# Mutating an antibody Fv against a Marinobacter tetratricopeptide repeat protein

Target, a tetratricopeptide repeat protein (possibly one domain of it) from an unclassified Marinobacter: MEAAAGDAEAQTDLALLFLDADKPDLGLHWLTLAADQGHPDAMHHLSKLYIQGSGTPQNDSLGLMWLAKAAALGHVIAGEQVTALTRFRKA

Starting antibody Fv: VH: QVQLQQWGAGLLKPSETLSLTCAVYGGSVSDDYWSWIRQPPGKGLEWIGEINHSEPPNYNPSLKSRVTISVDTSKNQFSLKLSSVTAADTAVYYCARSVRTKTVAGIDNWGQGTLVTVSS VL: DVVMTQSPLSLPVTPGEPASISCRSSQSLLNSAELDILDWYLQKPGQSPQLLIYLAFFRASGVPDRFSGSGSGTDFTLKISRVEAEDVGVYYCMQGLQLPLTFGQGTKVEIK

Computed backbone of the complex, before any changes:
Amino acid sequence: MEAAAGDAEAQTDLALLFLDADKPDLGLHWLTLAADQGHPDAMHHLSKLYIQGSGTPQNDSLGLMWLAKAAALGHVIAGEQVTALTRFRKA
Amino acid sequence: QVQLQQWGAGLLKPSETLSLTCAVYGGSVSDDYWSWIRQPPGKGLEWIGEINHSEPPNYNPSLKSRVTISVDTSKNQFSLKLSSVTAADTAVYYCARSVRTKTVAGIDNWGQGTLVTVSS
Amino acid sequence: DVVMTQSPLSLPVTPGEPASISCRSSQSLLNSAELDILDWYLQKPGQSPQLLIYLAFFRASGVPDRFSGSGSGTDFTLKISRVEAEDVGVYYCMQGLQLPLTFGQGTKVEIK
């Protein structure tokens, strides 16, 4: 109910329920809405869906873009992941 | 893009010391981790060890007593010595660049390989 | 040492068809940053190995989209959606979580 009203935390929680139910296309939908509102956890989860091609065709560029946005907003795990990936990409 | 060129003697007698050199182009040997990996003919890959200019080397425990990896920053090169070789050390030896951070390790560039044969 | 086990060890394929290679580790490769420290390499006939997939999922520079990696923890898969003739060679997985770095036995992919 709060997800439909635009609450980003609720949208993220709902998306995770859909992912747990093996419905990644619905998870992608709700994560996209929360990520567009600047929710860092939603951005991090959304990045994983794009990188894995879950609920969407695999898209490393979009996945990395969302990961970097989460890191810029202070998401700790996303920040560590960006650092690791930068070493491989610099090669 | 980093490029690696390797060389050294390809035929050894038992008990001799294997000595290979790897030159780094398009980067600095001081900036990264550098590895040696070997592959016996028709078989899989074995990591020998790695070195970073600023740190002690890391060696595979299976080879540690016989392995020395060194860096020569003035020539932008690193090297492998493997002492007391036997026929079991016959392999293609690769130098490589290692990606290393606190959280990851991997190998992203490989030299052309050098076959080292240890005669009986 | 972390033991890496690949299957199958030999994979004859028909061009245009999908292929799948499994890699299992004797312990979890997931680190504290929620990354699986698992890389895939391709060694084409007569060549050095080349990095194909890093951190279980990411394609190295120049690697075509038909290659994808999946899995987490101890079970990993490399897929080729449509095998091409230039994809023949030996595929290796490698773990980078702990020293010594260790490789799977290799999977030889060849055209039948």

The site is mostly helical. It includes target residues Ile51, Gln52, Asp60 and Leu64, a loop residue, Gln58, and the stretch from Ile77 to the final Ala91. CDR-H3 lies against Ala84, Arg87 and Phe88, CDR-L1 meets Ile77, Glu80 and Gln81, and CDR-L2 reaches from Ile51 across to Leu85 and Phe88.

Antibody residues are marked VH or VL, and unmarked residues belong to the target. Numbering is sequential along each chain and follows no antibody scheme. All structures and outcomes here are model predictions, untested by experiment. Each candidate is made from the best design so far and compared with it.

## 1. VL positions 33 and 57

With VL alanine 33 to valine and VL phenylalanine 57 to tyrosine, the modelled complex seems more tightly bound. Both mutations are carried forward.

In CDR-L1, VL Val33 keeps the contact with Glu80 and the backbone hydrogen bond to Gln81. In CDR-L2, VL Tyr57 still rests against Ile51 and Gln52. Elsewhere, VH Arg97 eases away from Ala91 and VL Arg59 loses its hydrogen bond to Gln58. These contacts do not explain the gain, and neither mutation can be credited alone.

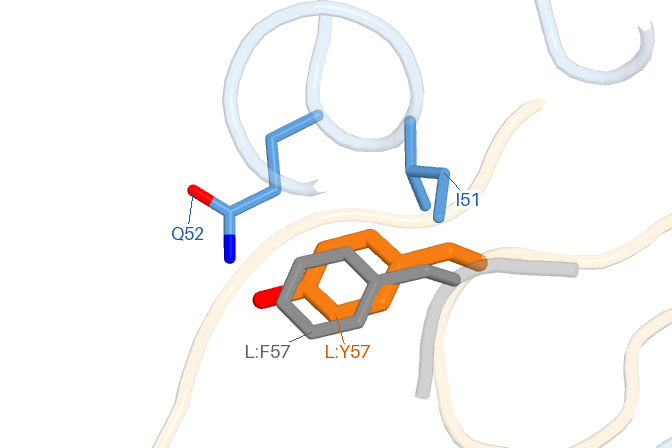
VL phenylalanine 57 to tyrosine beside Ile51 and Gln52, with the old side chain gray, the new one orange and target residues blue. Here and below, any dashes link polar atoms that lie close in one sampled model; some don't hold up in repeat predictions, and the text doesn't count them.

## 2. VH position 105 and VL position 55

Predicted affinity is essentially unaltered by VH alanine 105 to isoleucine with VL leucine 55 to methionine. The pair is not kept.

VL Met55 extends the leucine's contact with Phe88 to Ala84 and Leu85. In CDR-H3, VH Ile105 makes no steady contact where alanine grazed Phe88, and VH Val104 leaves Ala84. VH Arg100 gains a backbone hydrogen bond to Arg87. Gains and losses may cancel.

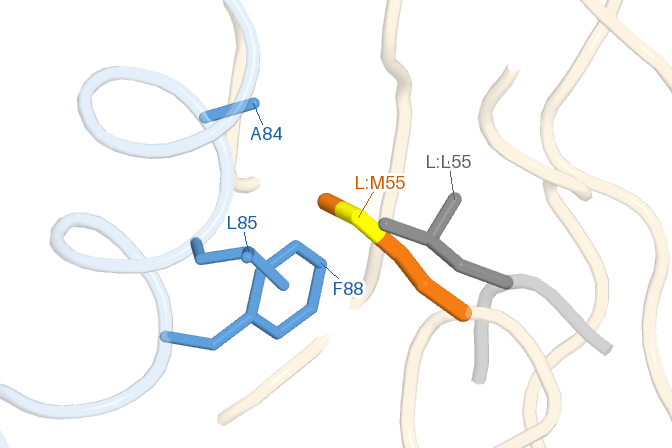
VL leucine 55 to methionine with Ala84, Leu85 and Phe88.

## 3. VH position 101

For VH threonine 101 to isoleucine, predicted affinity goes down.

The threonine lies against Arg87, and the isoleucine also reaches Thr83 and Ala84. The wider contact does not help. One possibility is that this CDR-H3 position, beside a charged side chain, suits a small polar group better than a hydrocarbon.

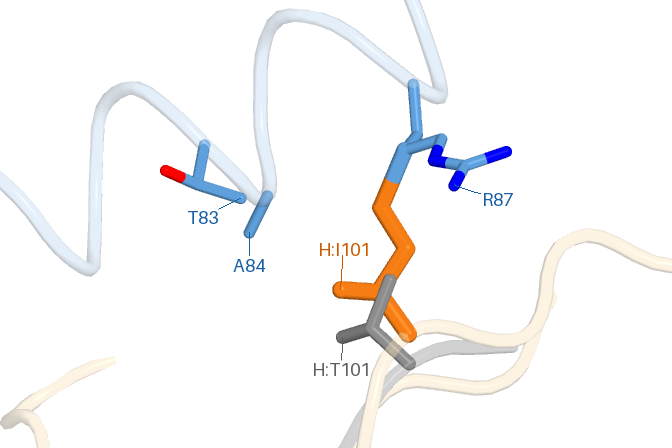
VH threonine 101 to isoleucine with Thr83, Ala84 and Arg87.

## 4. VH position 106

If VH glycine 106 to asparagine is tested, it is expected to come out behind the best design so far.

The glycine only brushes Phe88. Asparagine presses against the ring, while VH Val104 loses Ala84. A side chain here may crowd CDR-H3, or the loop may need a backbone shape that glycine adopts most easily.

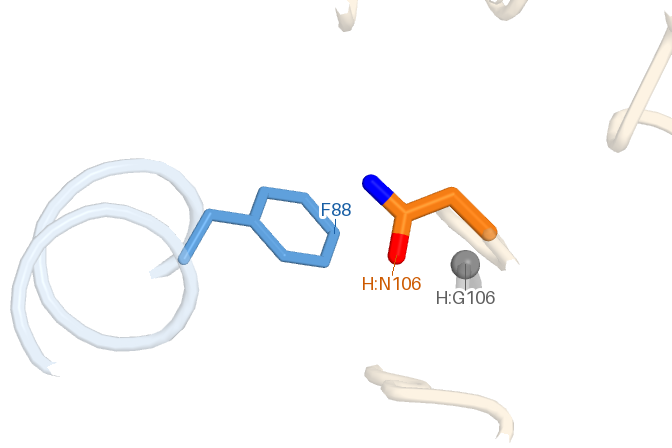
VH glycine 106 to asparagine beside Phe88.

## 5. VH position 101 and VL position 59

Introducing VH threonine 101 to serine and VL arginine 59 to histidine is predicted to leave binding about the same. Neither is kept.

VH Ser101 preserves both the hydroxyl and the contact with Arg87. VL His59 makes hydrogen bonds to Asp60, including through the backbone, where the arginine only skims Gln58 and Asp60. The added bonding brings no net gain in this pairing.

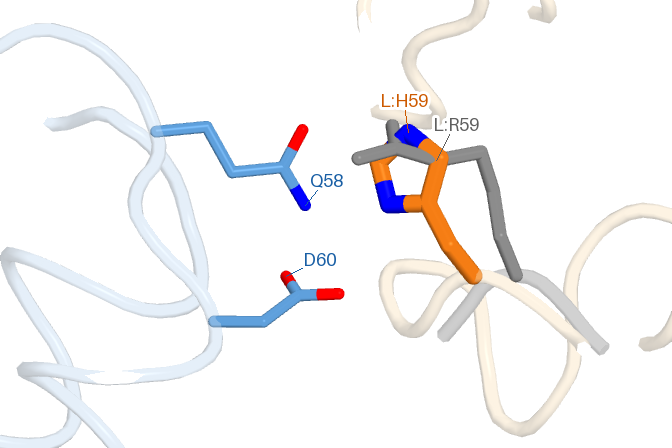
VL arginine 59 to histidine with Gln58 and Asp60.

## 6. VH position 101 and VL position 57

With VH threonine 101 to valine and VL tyrosine 57 to histidine, the modelled complex seems more loosely bound.

VH Val101 adds Ala84 to its Arg87 contact but, like isoleucine, lacks the hydroxyl. The smaller ring of VL His57 keeps Ile51 and loses Gln52. Either mutation could be responsible, and a new salt bridge from VH Lys102 to Glu80 does not make up the difference.

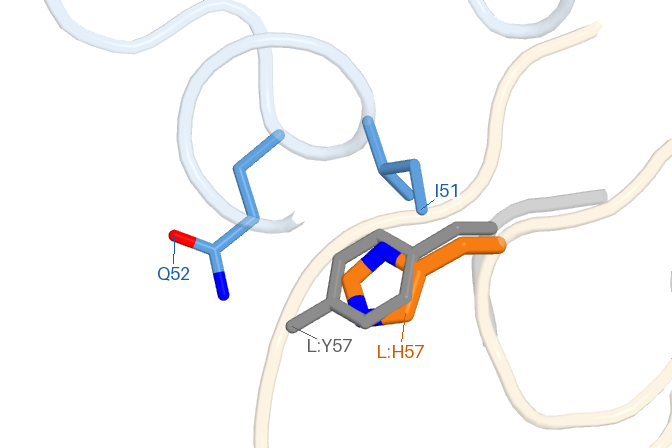
VL tyrosine 57 to histidine with Ile51 and Gln52.

## 7. VL positions 55 and 59

VL leucine 55 to isoleucine with VL arginine 59 to leucine compromises predicted affinity.

VL Ile55 touches Leu85 as well as Phe88, and VL Leu59 makes only glancing contact with Asp60. Replacing a positive charge with a hydrocarbon beside that carboxylate is a plausible cost, though the altered branching at VL 55 could also contribute.

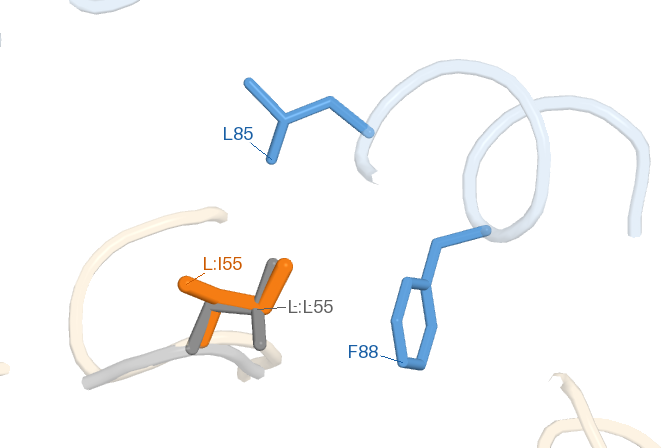
VL leucine 55 to isoleucine with Leu85 and Phe88.

## 8. VL position 57

Predicted affinity drops with VL tyrosine 57 to serine.

The tyrosine covers Ile51 and Gln52, whereas serine only grazes Ile51, Gln58 and Asp60. A hydroxyl alone appears to be no substitute for the broad ring, which fits the histidine result in candidate 6.

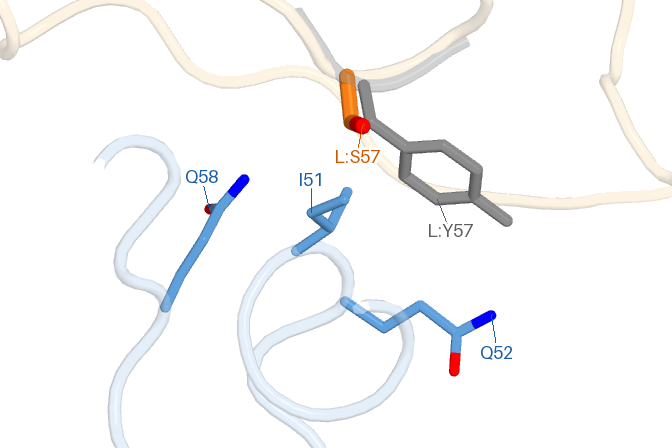
VL tyrosine 57 to serine with Ile51, Gln52 and Gln58.

## 9. VH position 106 and VL position 54

A candidate combining VH glycine 106 to phenylalanine and VL tyrosine 54 to phenylalanine is expected to fall far behind the best design so far.

The model cannot place this antibody reliably, so its contacts are unknown. Beforehand, the framework residue VL Tyr54 sits against Phe88 and hydrogen bonds to Arg89. The pair removes its hydroxyl and puts a bulky ring where even asparagine is unfavorable. Their effects cannot be separated.

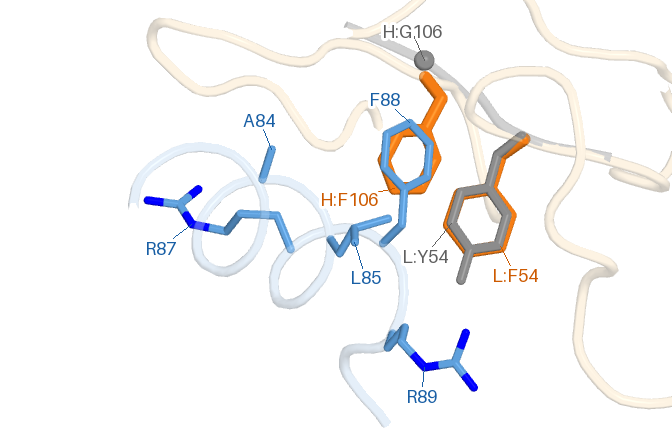
VL tyrosine 54 to phenylalanine and VH glycine 106 to phenylalanine, laid onto the earlier design's pose, with Ala84, Leu85, Arg87, Phe88 and Arg89.

## 10. VH position 106

Introducing VH glycine 106 to valine is predicted to lower binding sharply.

As with asparagine, the new side chain meets Phe88 and VH Val104 loses Ala84. That loss also occurs in candidate 2 without a net penalty, so it is unlikely to be the whole cause. Valine branches next to the backbone and may fit a tight loop position especially poorly.

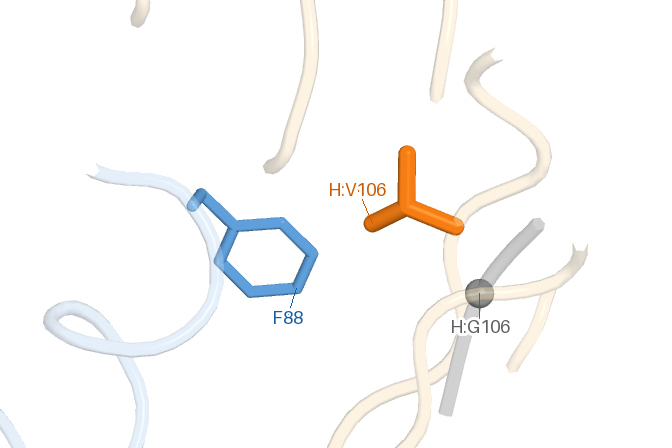
VH glycine 106 to valine beside Phe88.

## 11. VL position 54

With VL tyrosine 54 to arginine, the predicted complex seems less tightly bound.

VL Arg54 still touches Phe88, but the hydrogen bond to Arg89 is gone. A flat ring with a hydroxyl probably suits these neighbors better than a flexible chain that brings positive charge near a target arginine.

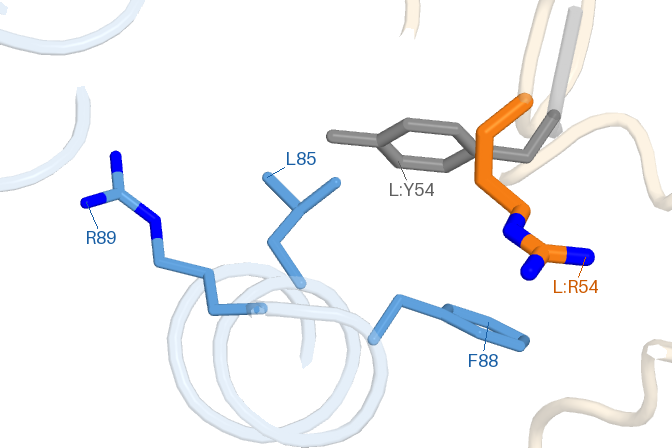
VL tyrosine 54 to arginine with Leu85, Phe88 and Arg89.

## 12. VH positions 101 and 105

VH threonine 101 to aspartate with VH alanine 105 to phenylalanine leaves predicted affinity roughly unaltered. The pair is not kept.

VH Asp101 touches Ala84 as well as Arg87, though no salt bridge appears. VH Phe105 finds no lasting contact, and VH Val104 again leaves Ala84. Candidates with serine or aspartate at VH 101 hold level while those with isoleucine or valine fall back. This suggests a preference for polarity, although only isoleucine is tried alone.

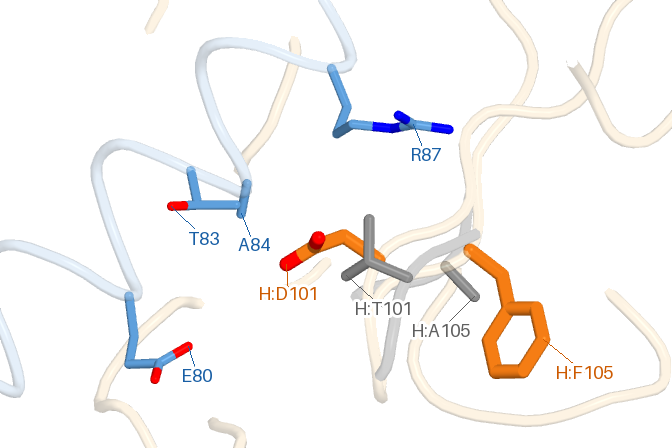
VH threonine 101 to aspartate and VH alanine 105 to phenylalanine with Glu80, Thr83, Ala84 and Arg87.

## 13. VH positions 97 and 108

For VH arginine 97 to methionine with VH aspartate 108 to glycine, predicted affinity goes up. Both mutations join the best design so far.

At the base of CDR-H3, the arginine only skims Lys90 and Ala91, and the aspartate has no steady contact. Now VH Met97 settles against Ala91, and VH Gly108 lightly touches it. VH Asn109 forms a backbone-to-backbone hydrogen bond with Ala91, and VH Arg100 gains a backbone hydrogen bond to Arg87. Together, the mutations may make room for the target's tail and remove positive charge near Lys90.

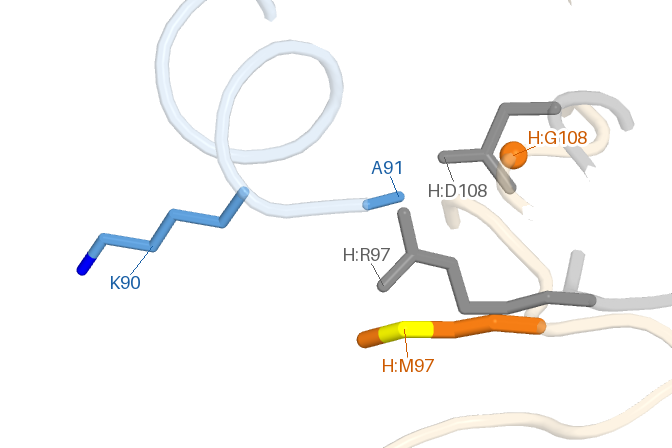
VH arginine 97 to methionine and VH aspartate 108 to glycine with Lys90 and Ala91.

## 14. VH position 99 and VL position 58

If VH valine 99 to isoleucine and VL phenylalanine 58 to tryptophan are tested together, they are expected to come out level with the best design so far. Neither is kept.

VH Ile99 adds Ala91 to its contacts with Arg87 and Phe88. VL Trp58 keeps the hydrophobic patch of Ile51, Leu64 and Leu85 and also reaches Asp60. The bond from VH Asn109 to Ala91 disappears, perhaps offsetting the extra contact.

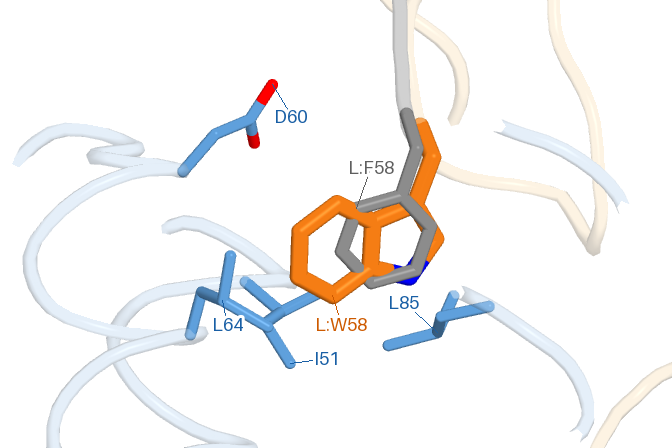
VL phenylalanine 58 to tryptophan with Ile51, Asp60, Leu64 and Leu85.

## 15. VH position 32 and VL position 35

Introducing VH aspartate 32 to methionine and VL leucine 35 to arginine is predicted to weaken binding greatly.

No trustworthy binding pose emerges. Beforehand, VH Asp32 in CDR-H1 forms a salt bridge with Arg87, and VL Leu35 in CDR-L1 lies against Gln81. Methionine cannot make that bridge, and arginine would bring a long, positive side chain toward His44 and Lys48. Either could account for the drop.

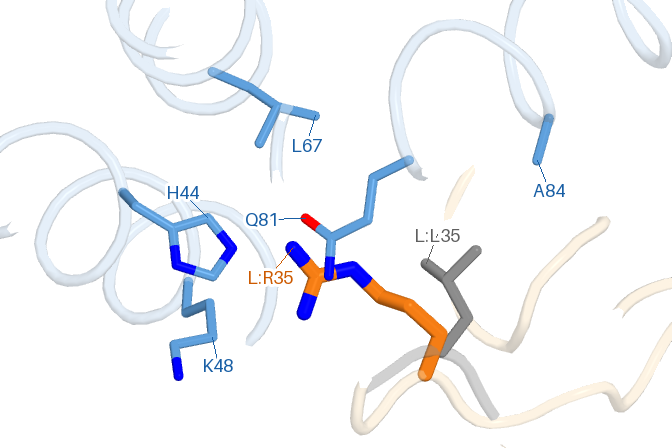
VL leucine 35 to arginine, laid onto the earlier design's pose, with His44, Lys48, Leu67, Gln81 and Ala84.

## 16. VH position 105

With VH alanine 105 to glycine, the modelled complex seems just as tightly bound. The alanine stays.

Both residues only brush Phe88. Elsewhere, Lys90 gains a salt bridge with VH Asp32 and contact with VH Met97, without net benefit. Isoleucine and phenylalanine at VH 105 also appear in level candidates, so this side chain probably contributes little.

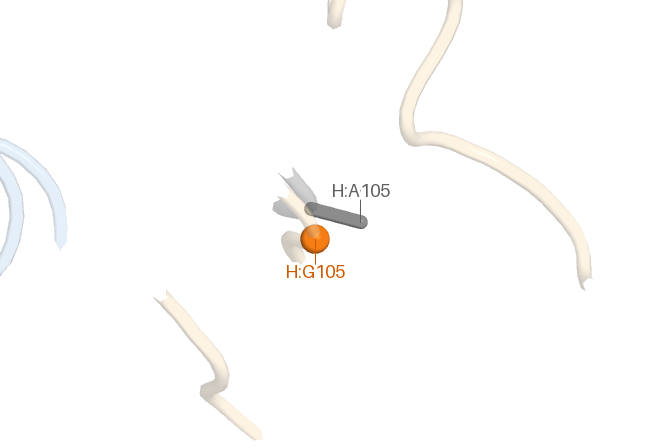
VH alanine 105 to glycine, with no target residue close enough to be drawn.

## 17. VH positions 32 and 106

Predicted affinity is severely compromised by VH aspartate 32 to proline with VH glycine 106 to serine.

VH Pro32 loses the Arg87 salt bridge and makes no steady contact, while VH Ser106 presses against Phe88. The VH Asn109 bond to Ala91 goes too, as do the contacts of VL Val33 with Ile77 and VL Asp39 with Phe88. The disturbance spans both chains and cannot be assigned to either mutation alone.

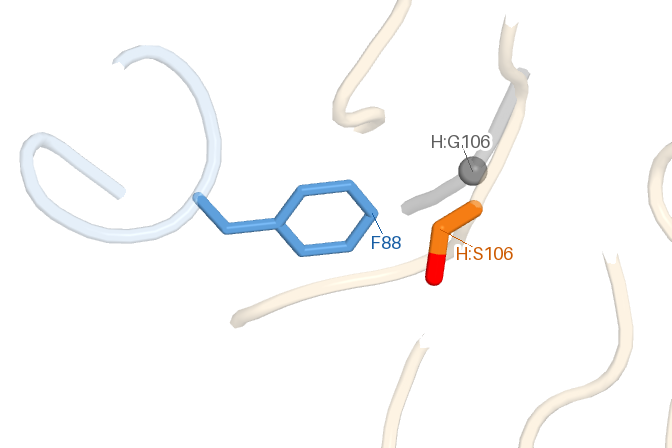
VH glycine 106 to serine beside Phe88.

## 18. VL position 58

Predicted affinity rises with VL phenylalanine 58 to tyrosine, and the mutation is kept.

The ring covers Ile51, Leu64 and Leu85 as before, so the contacts do not explain the gain. The hydroxyl may suit the polar edge of this patch near Asp60, but no new hydrogen bond is seen.

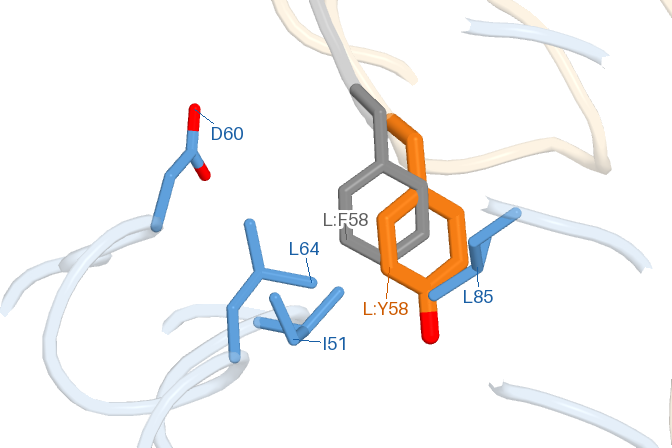
VL phenylalanine 58 to tyrosine with Ile51, Asp60, Leu64 and Leu85.

## The final design

Candidate 18 is the best overall. It differs from the start by VH Met97 and Gly108 and VL Val33, Tyr57 and Tyr58. It is predicted to bind far better than the starting Fv, with a confidently modelled interface.

Final sequence: VH: QVQLQQWGAGLLKPSETLSLTCAVYGGSVSDDYWSWIRQPPGKGLEWIGEINHSEPPNYNPSLKSRVTISVDTSKNQFSLKLSSVTAADTAVYYCAMSVRTKTVAGIGNWGQGTLVTVSS VL: DVVMTQSPLSLPVTPGEPASISCRSSQSLLNSVELDILDWYLQKPGQSPQLLIYLAYYRASGVPDRFSGSGSGTDFTLKISRVEAEDVGVYYCMQGLQLPLTFGQGTKVEIK

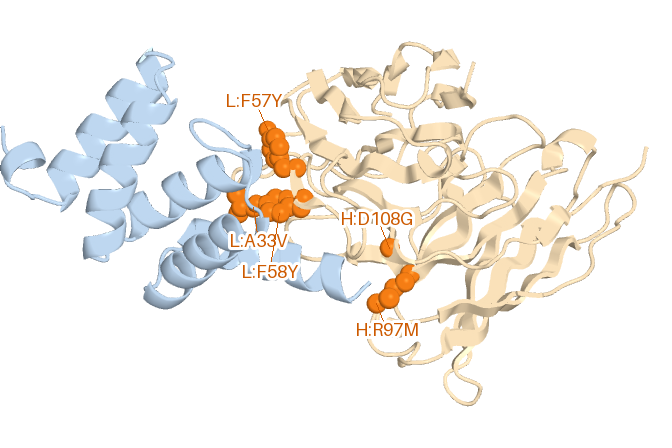
The whole final complex, with the target pale blue, the antibody pale orange and the side chains that differ from the start as orange spheres.

## What this target wants from a binder

The predictions favor nonpolar and aromatic side chains around Phe88, supplied by VH Val99 and Val104 and VL Leu51, Tyr54 and Leu55. They also favor broad rings in CDR-L2, with tyrosine at VL 57 over Ile51 and Gln52 and at VL 58 over Ile51, Leu64 and Leu85. VH Met97 and Gly108 are favored as a pair beside Ala91, though that residue may not be a free chain end in the full protein.

Around this core, the favored design has a small polar residue at VH 101 beside Arg87, with VL Val33 and Leu35 along the helix bearing Gln81. VL Glu34 pairs with Lys48, and VL Arg59 with Asp60. VH Asp32 and VL Leu35 look worth keeping, although neither is mutated alone.

The predictions disfavor every replacement tried for VH Gly106, branched hydrocarbons at VH 101, a small side chain at VL 57 and arginine at VL 54. VH 105 appears tolerant but offers little. Touching more of the target does not reliably improve predicted binding, and the added contacts from VH 101 and VH 106 can come with a clear loss.